Substitutions in a minibinder against a Burkholderia DUF4303 protein

The target is a DUF4303 domain-containing protein from Burkholderia.

Target sequence: MSVFPDFAREIADAARVTYRALLAAHPDEHFYAFALYTDSGAMTVVPAANTEEGLKRVREQMEIGDDEDAPEFTWATGEWAYEAAESDSFNPLCKRLADTVLGPNFPEAKFHVFFEDLQSDMIEALRLLDQEGLFGTGAEREKITLFVTISDDDGSVDLENKSAKVLNPPSVFDRFIKRYD

Starting binder sequence: MREVSRLRSRARQYARDLGKLGEFMKDVAESEEYAEDRDLYFKRFEEMIEKFEETKRELREAIRRYREQ

This is the structural model for those sequences.
């Protein structure tokens, strides 16, 4: 189901603007992940991306040695170089979500369905972009991980795993599921 | 270190979430469309701010525990 008619396509359209701008602005960087995230109140949808170069920069800033794994910097969208970057295209979507969920006519009992529907819309948006070839094909696609997450929920790992399973080739997912081992 | 990094990431994303919500709250403050429900929207926005402050407190405590090792 969807939170609004065609909302997954609206998210995909906004994300296409963001991700194309990032790819065009950083042609010398190697993107390894693209994600969408929301908050636990379902009031936002926000893009994020990271590159090997962005990861290296934050690891250097945090004085993480080359022999340290530190997967939280690799996979936590809050540590990513392009978290919420080039994201103005998402502002109308966030306003619509907030207006709905915060509004006087939104029944609290319907929140859990709305939240699951938003998660489904975000997953479908990335799937549509992948179908368009935005993330490359073949060996190039195998270098990229797609997932959906929640910015303020300790349970976000379950959504990340569920979305990554749907969105990625099995080889990519098999590596992703072990990211915190 | 994992607890510190996890809380740091959450705090940064809460700040970004508050930025996006802040764009909406400008409309709430200025537009007659929201006049009858303005206090409700602001109350719910303040609840999000409280989540951010809680995350900041947890982060400060985690940093203190890490440094004591």
């Amino acid at each position: 189901m969807s939170v609004f008619p065609d909302f997954a396509r609206e998210i995909a359209d906004a994300a296409r603007v963001t991700y194309r701008a990032l790819l065009a602005a950083h042609p010398d960087e190697h993107f390894y992940a693209f994600a969408l995230y929301t908050d636990s109140g379902a009031m936002t949808v926000v893009p994020a991306a990271n590159t090997e170069e962005g990861l290296k920069r934050v690891r250097e800033q945090m004085e993480i040695g080359d022999d340290e794994d530190a997967p939280e910097f690799t996979w936590a969208t809050g540590e990513w170089a392009y978290e919420a970057a080039e994201s103005d295209s998402f502002n109308p979507l966030c306003k619509r979500l907030a207006d709905t969920v915060l509004g006087p006519n939104f029944p609290e009992a319907k929140f859990h369905v709305f939240f699951e529907d938003l998660q489904s819309d975000m997953i479908e948006a990335l799937r549509l972009l992948d179908q368009e070839g935005l993330f490359g094909t073949g060996a190039e696609r195998e270098k990229i991980t797609l997932f959906v997450t929640i910015s303020d929920d300790d349970g976000s790992v379950d959504l990340e795993n569920k979305s990554a399973k749907v969105l990625n080739p099995p080889s990519v997912f098999d590596r992703f599921i072990k990211r915190y081992d | 270190m994992r607890e510190v990094s996890r809380l740091r990431s959450r705090a940064r994303q809460y700040a970004r979430d508050l930025g996006k919500l802040g764009e909406f709250m400008k409309d709430v403050a200025e537009s007659e469309e929201y006049a009858e429900d303005r206090d409700l929207y602001f109350k719910r926005f303040e609840e999000m701010i409280e989540k951010f402050e809680e995350t900041k407190r947890e982060l400060r405590e985690a940093i203190r525990r890490y440094r004591e090792q």

Every structure and binding outcome here is predicted by computation, and none is measured.

What does S9Y+Y14R+D37V do to the starting binder? Predicted affinity decreases sharply. In the first helix, S9 lies against target G78 and E79, and Y14 against target D152, while the loop's D37 touches target P104. Tyrosine may crowd the snug site at position 9, but the candidate has no reliable bound structure to confirm this.

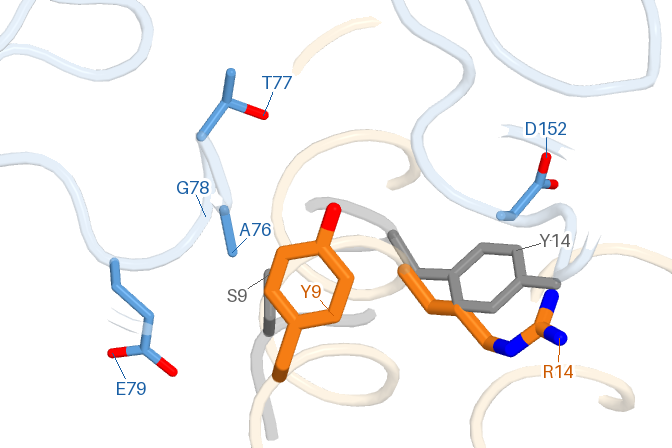
S9Y+Y14R near target G78, E79 and D152, with old side chains gray, new ones orange and target residues blue. In every panel, a dashed line is a polar contact in that particular model; only those that persist from model to model count as bonds in the text.

How does F24Y+Y34R+R44P fare? It is predicted to be harmful, and its placement is uncertain. The original residues cover the target's K95 to G103 stretch, where binder R44 hydrogen-bonds to the backbone. Proline cannot donate those bonds and may distort the second helix.

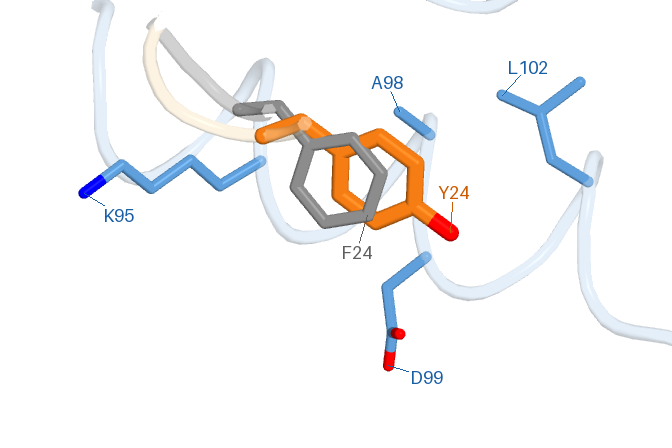
F24Y beside target K95, A98, D99 and L102.

Does the first helix accept R16Y? Predicted affinity decreases. R16 forms a salt bridge with target E83 and touches target A84. With no dependable model of the tyrosine, its rigid bulk is only a plausible cause.

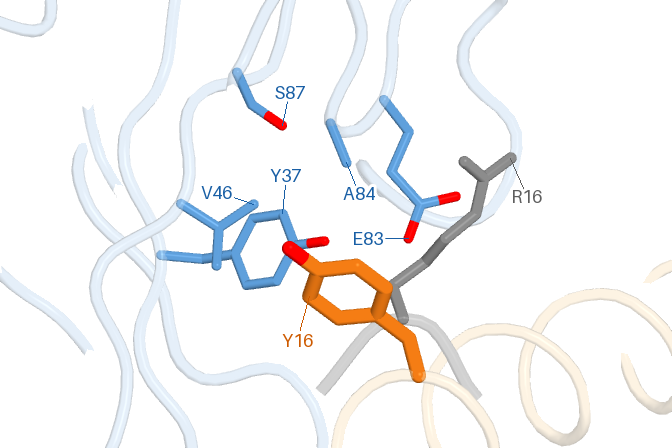
R16Y among target Y37, V46, E83, A84 and S87.

What follows from S5V+D17Y? The pair is predicted to be very harmful, leaving no convincing complex. S5 touches target F73, while D17 hydrogen-bonds to target S151 but sits near the like charge of target D39. Removing that repulsion is apparently not enough here, perhaps because the ring fits poorly.

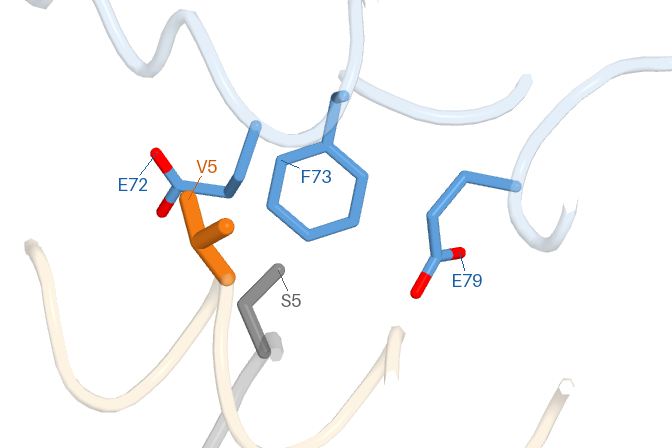
S5V, overlaid on the earlier design's pose, near target E72, F73 and E79.

Does R2Y+D37N matter? Predicted affinity decreases greatly, and the binding arrangement becomes unclear. R2 only grazes target E72, and D37 rests on target P104. These modest contacts do not explain so large a loss.

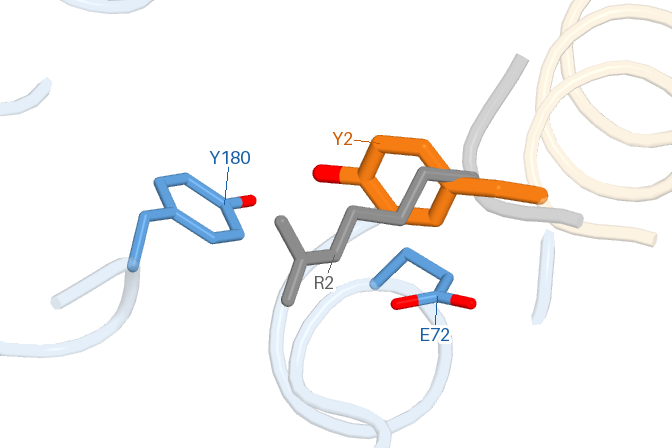
R2Y near target E72 and Y180.

How about F24E+Y34M+R44K? This candidate is predicted to be strongly harmful and cannot be placed reliably. F24 lies across target K95, A98, D99 and L102, with binder Y34 and R44 on the same stretch. Glutamate would replace a hydrophobic ring with negative charge beside target D99, a likely cost, though not an isolated one.

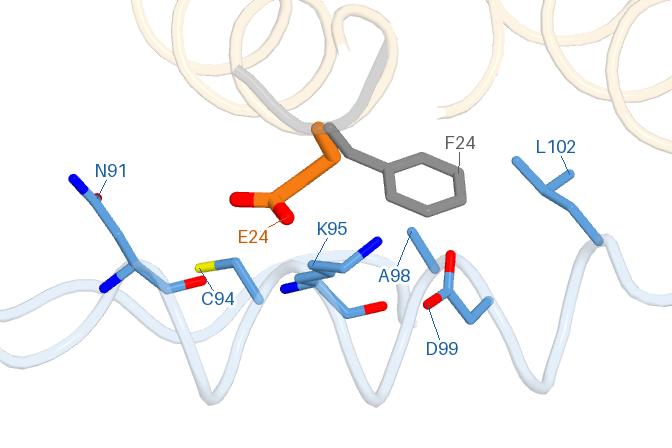
F24E facing target K95, A98, D99 and L102.

What is the effect of R10L alone? Predicted affinity decreases steeply, with no trustworthy complex. R10, in the first helix, makes a salt bridge with target D154. Leucine cannot, which suggests that this acidic target loop needs a charged partner.

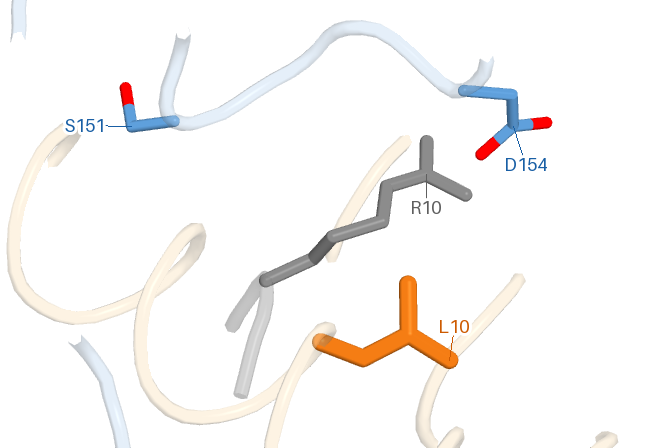
R10L, overlaid on the earlier design's pose, near target S151 and D154.

Where does D17K+D37G lead? To a large decrease in predicted affinity and an unresolved binding mode. Lysine ought to suit target D39 better than aspartate does. Glycine, however, removes the side chain touching target P104 and may loosen the binder's loop. The two effects cannot be separated.

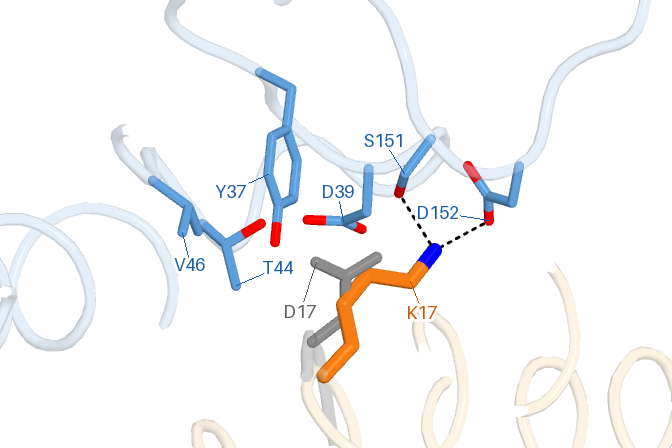
D17K near target D39, T44, S151 and D152.

And S5I+D17R? Predicted affinity increases greatly, and this candidate replaces the start as the parent sequence. I5 keeps serine's contact with target F73 and also reaches target E72 and E79. R17 turns repulsion from target D39 into salt bridges with target D39 and D152, and touches target T44. Broader packing and matched charges probably outweigh a few contacts lost elsewhere, though neither substitution is tested alone.

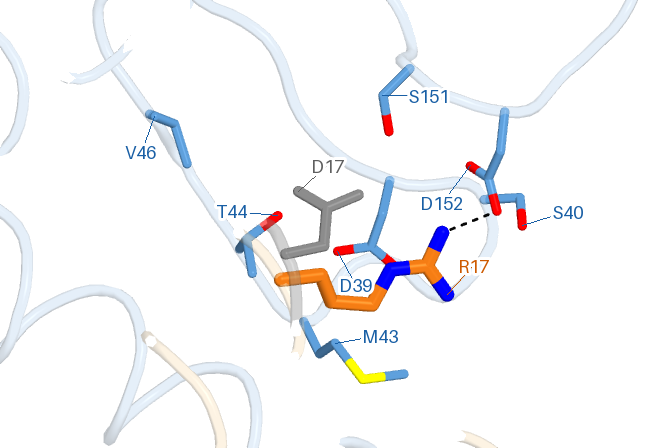
D17R among target D39, T44, S151 and D152.

What does M48E do in the second helix? It is predicted to be helpful and joins the parent sequence. Methionine touches target M43 and L102, whereas glutamate touches only the former. Meanwhile, binder Y41 gains hydrogen bonds to the side chain and backbone of target D99, so the benefit may be indirect.

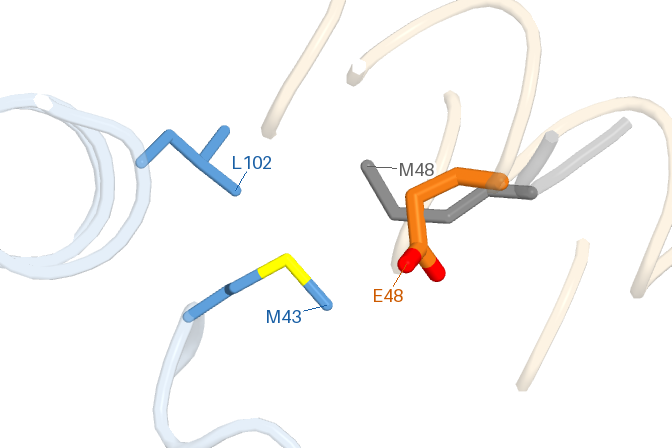
M48E beside target M43 and L102.

How does this parent sequence respond to R12D+R44M? Predicted affinity decreases sharply, and no credible complex emerges. R12 bonds to the backbone of target G78 and pairs with target E79, which aspartate would likely repel. Methionine cannot replace the hydrogen bonds from R44 to the backbone of target L102 and G103.

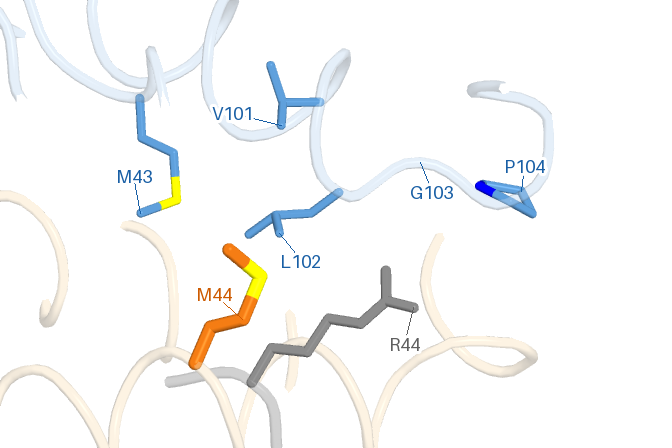
R44M near target L102, G103 and P104.

Does E48I make a difference? It is predicted to be harmless but no gain, so E48 stays. Both side chains rest on target M43, while a few contacts shift elsewhere. Negative charge itself therefore seems unnecessary at this position.

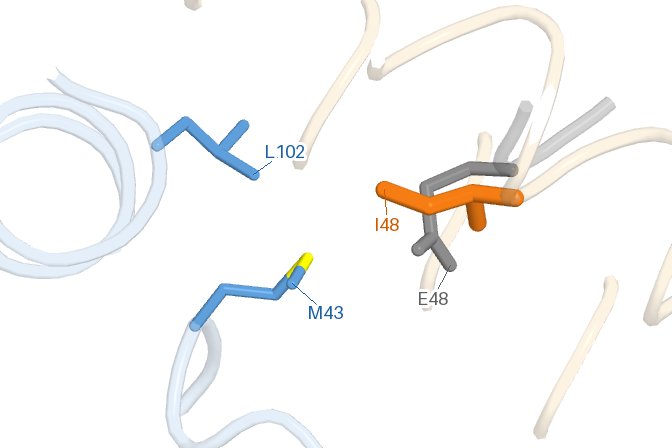
E48I beside target M43 and L102.

What comes of Q13H+K20P in the first helix? Together they are predicted to be very harmful. H13 keeps glutamine's hydrogen bond to target T77 and adds bonds to target G78 and E83. P20, though, loses lysine's bonds to target S87 and N91 and makes no lasting contact. That loss, with proline's tendency to break helices, is the likelier cause.

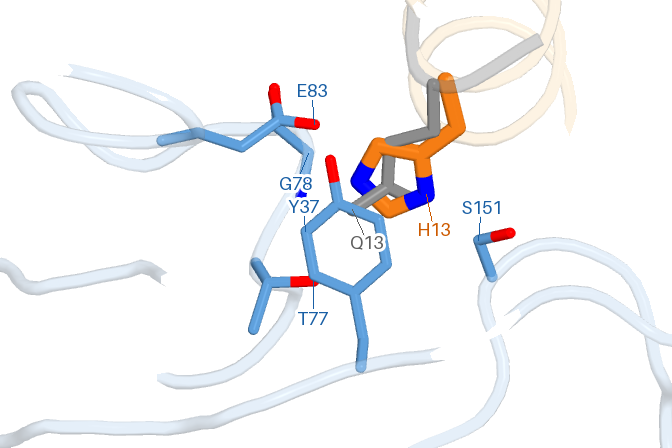
Q13H among target Y37, T77, G78, E83 and S151.

How does R17K+Y34N+D37W compare? Predicted affinity is about unchanged, and the parent sequence stands. K17 forms salt bridges with target D39 and D152, so lysine seems able to stand in for arginine in this setting. In the loop, N34 gives up tyrosine's hold on target D99, while W37 spreads from target P104 onto G103 and D99, possibly compensating.

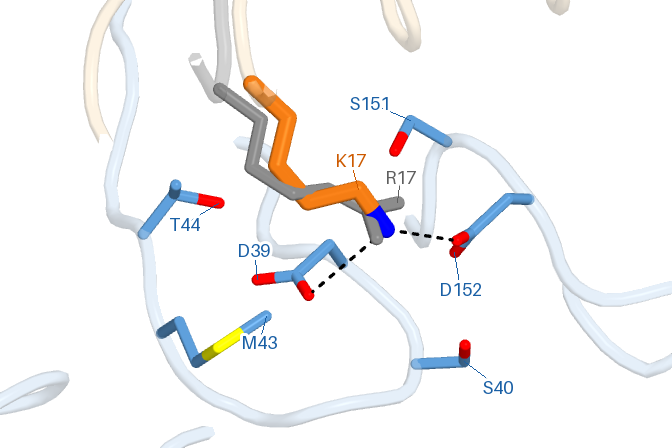
R17K near target D39, T44 and D152.

What about R16K+Y34R? A large decrease in predicted affinity follows. K16 keeps the salt bridge to target E83 but leaves target A84. R34 trades tyrosine's packing and hydrogen bond for a salt bridge with target D99, yet approaches the positive target K95. Binder K20 also loses its bonds to target S87. Repulsion and lost contacts may together outweigh the new pairing.

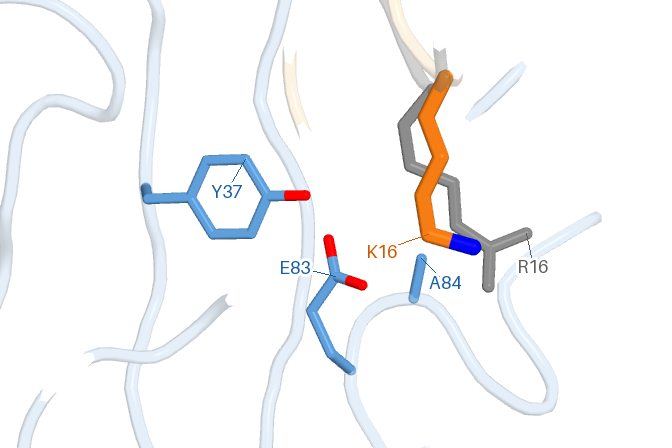
R16K near target Y37, E83 and A84.

Does R16M+R44K shift the balance? The pair is predicted to be harmless, without benefit, and is not carried forward. M16 loses the salt bridge to target E83 but still touches target A84. K44 keeps the backbone bond to target L102, though not to G103. Position 16 apparently can do without a charge.

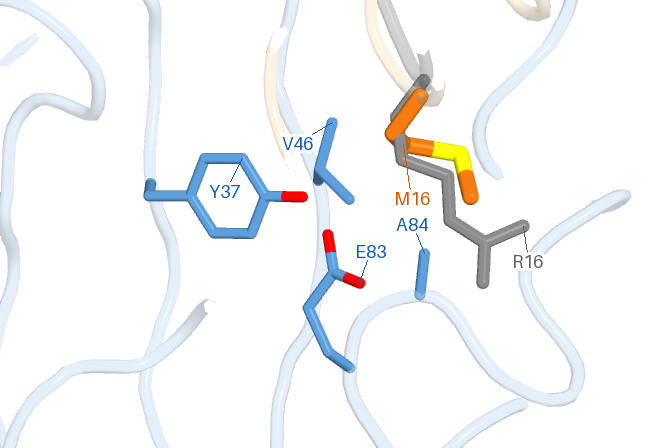
R16M among target Y37, V46, E83 and A84.

What happens with Q13N+R16T+D37Y? Predicted affinity increases, and all three enter the parent sequence. N13 retains the hydrogen bond to target T77 and adds others to target Y37 and E83. T16 swaps the salt bridge with target E83 for a hydrogen bond and nestles against target V46 and A84. The binder's own Y37 touches target P104, as aspartate does. Shorter polar side chains may fit better at 13 and 16, but no single substitution can be credited.

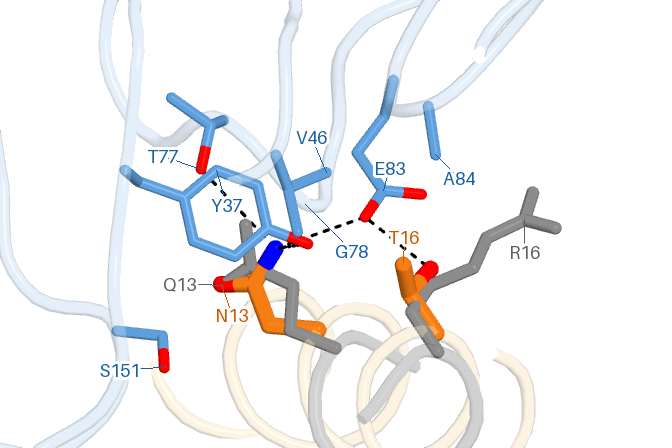
Q13N+R16T near target Y37, V46, T77, E83 and A84.

What does R2E+L21A+F24S bring? It is predicted to be severely harmful. E2 turns a salt bridge with target E72 into a meeting of like charges. A21 no longer reaches target M43, and S24 keeps target K95 but loses A98 and D99. Both repulsion and reduced hydrophobic packing plausibly contribute.

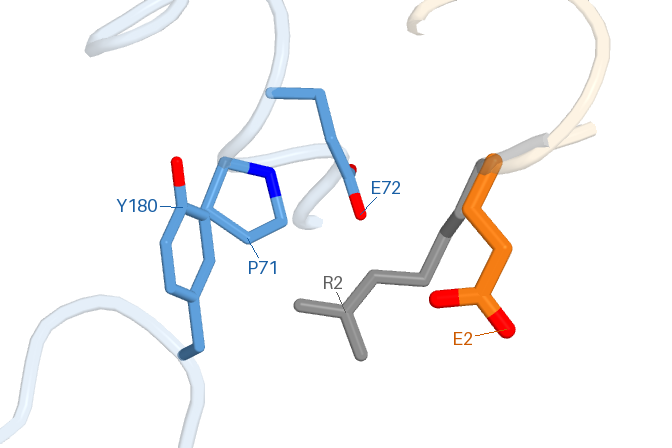
R2E beside target P71, E72 and Y180.

The best design overall carries S5I+Q13N+R16T+D17R+D37Y+M48E. Its interface is modelled with confidence, and its predicted affinity is far above that of the start.

Final sequence: MREVIRLRSRARNYATRLGKLGEFMKDVAESEEYAEYRDLYFKRFEEEIEKFEETKRELREAIRRYREQ

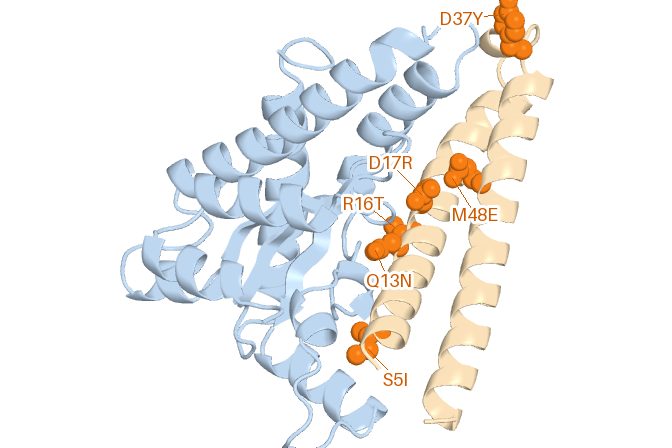
The final complex, with the target pale blue, the binder pale orange and side chains that differ from the start as orange spheres.

The predictions favor a first helix that offers positive side chains to the target's acidic residues: R2 to E72, R8 to E79, R10 to the loop bearing D152 and D154, and arginine or lysine at 17 to D39 and D152. They also favor hydrogen bonding from binder R12 and K20, and short polar residues at 13 and 16. Hydrophobic packing comes from binder I5, L21 and F24, on target F73, M43 and A98 respectively.

Beyond that helix, the models favor binder Y34 and Y41 near target D99, and a donor at 44 for the backbone of target L102. They accept an aromatic residue at 37 and either glutamate or isoleucine at 48. They disfavor leucine at 10 and tyrosine at 16. With less certainty, since these substitutions come in groups, they also disfavor proline in either helix, acids facing target acids, arginine at 34 and small residues at 21 and 24.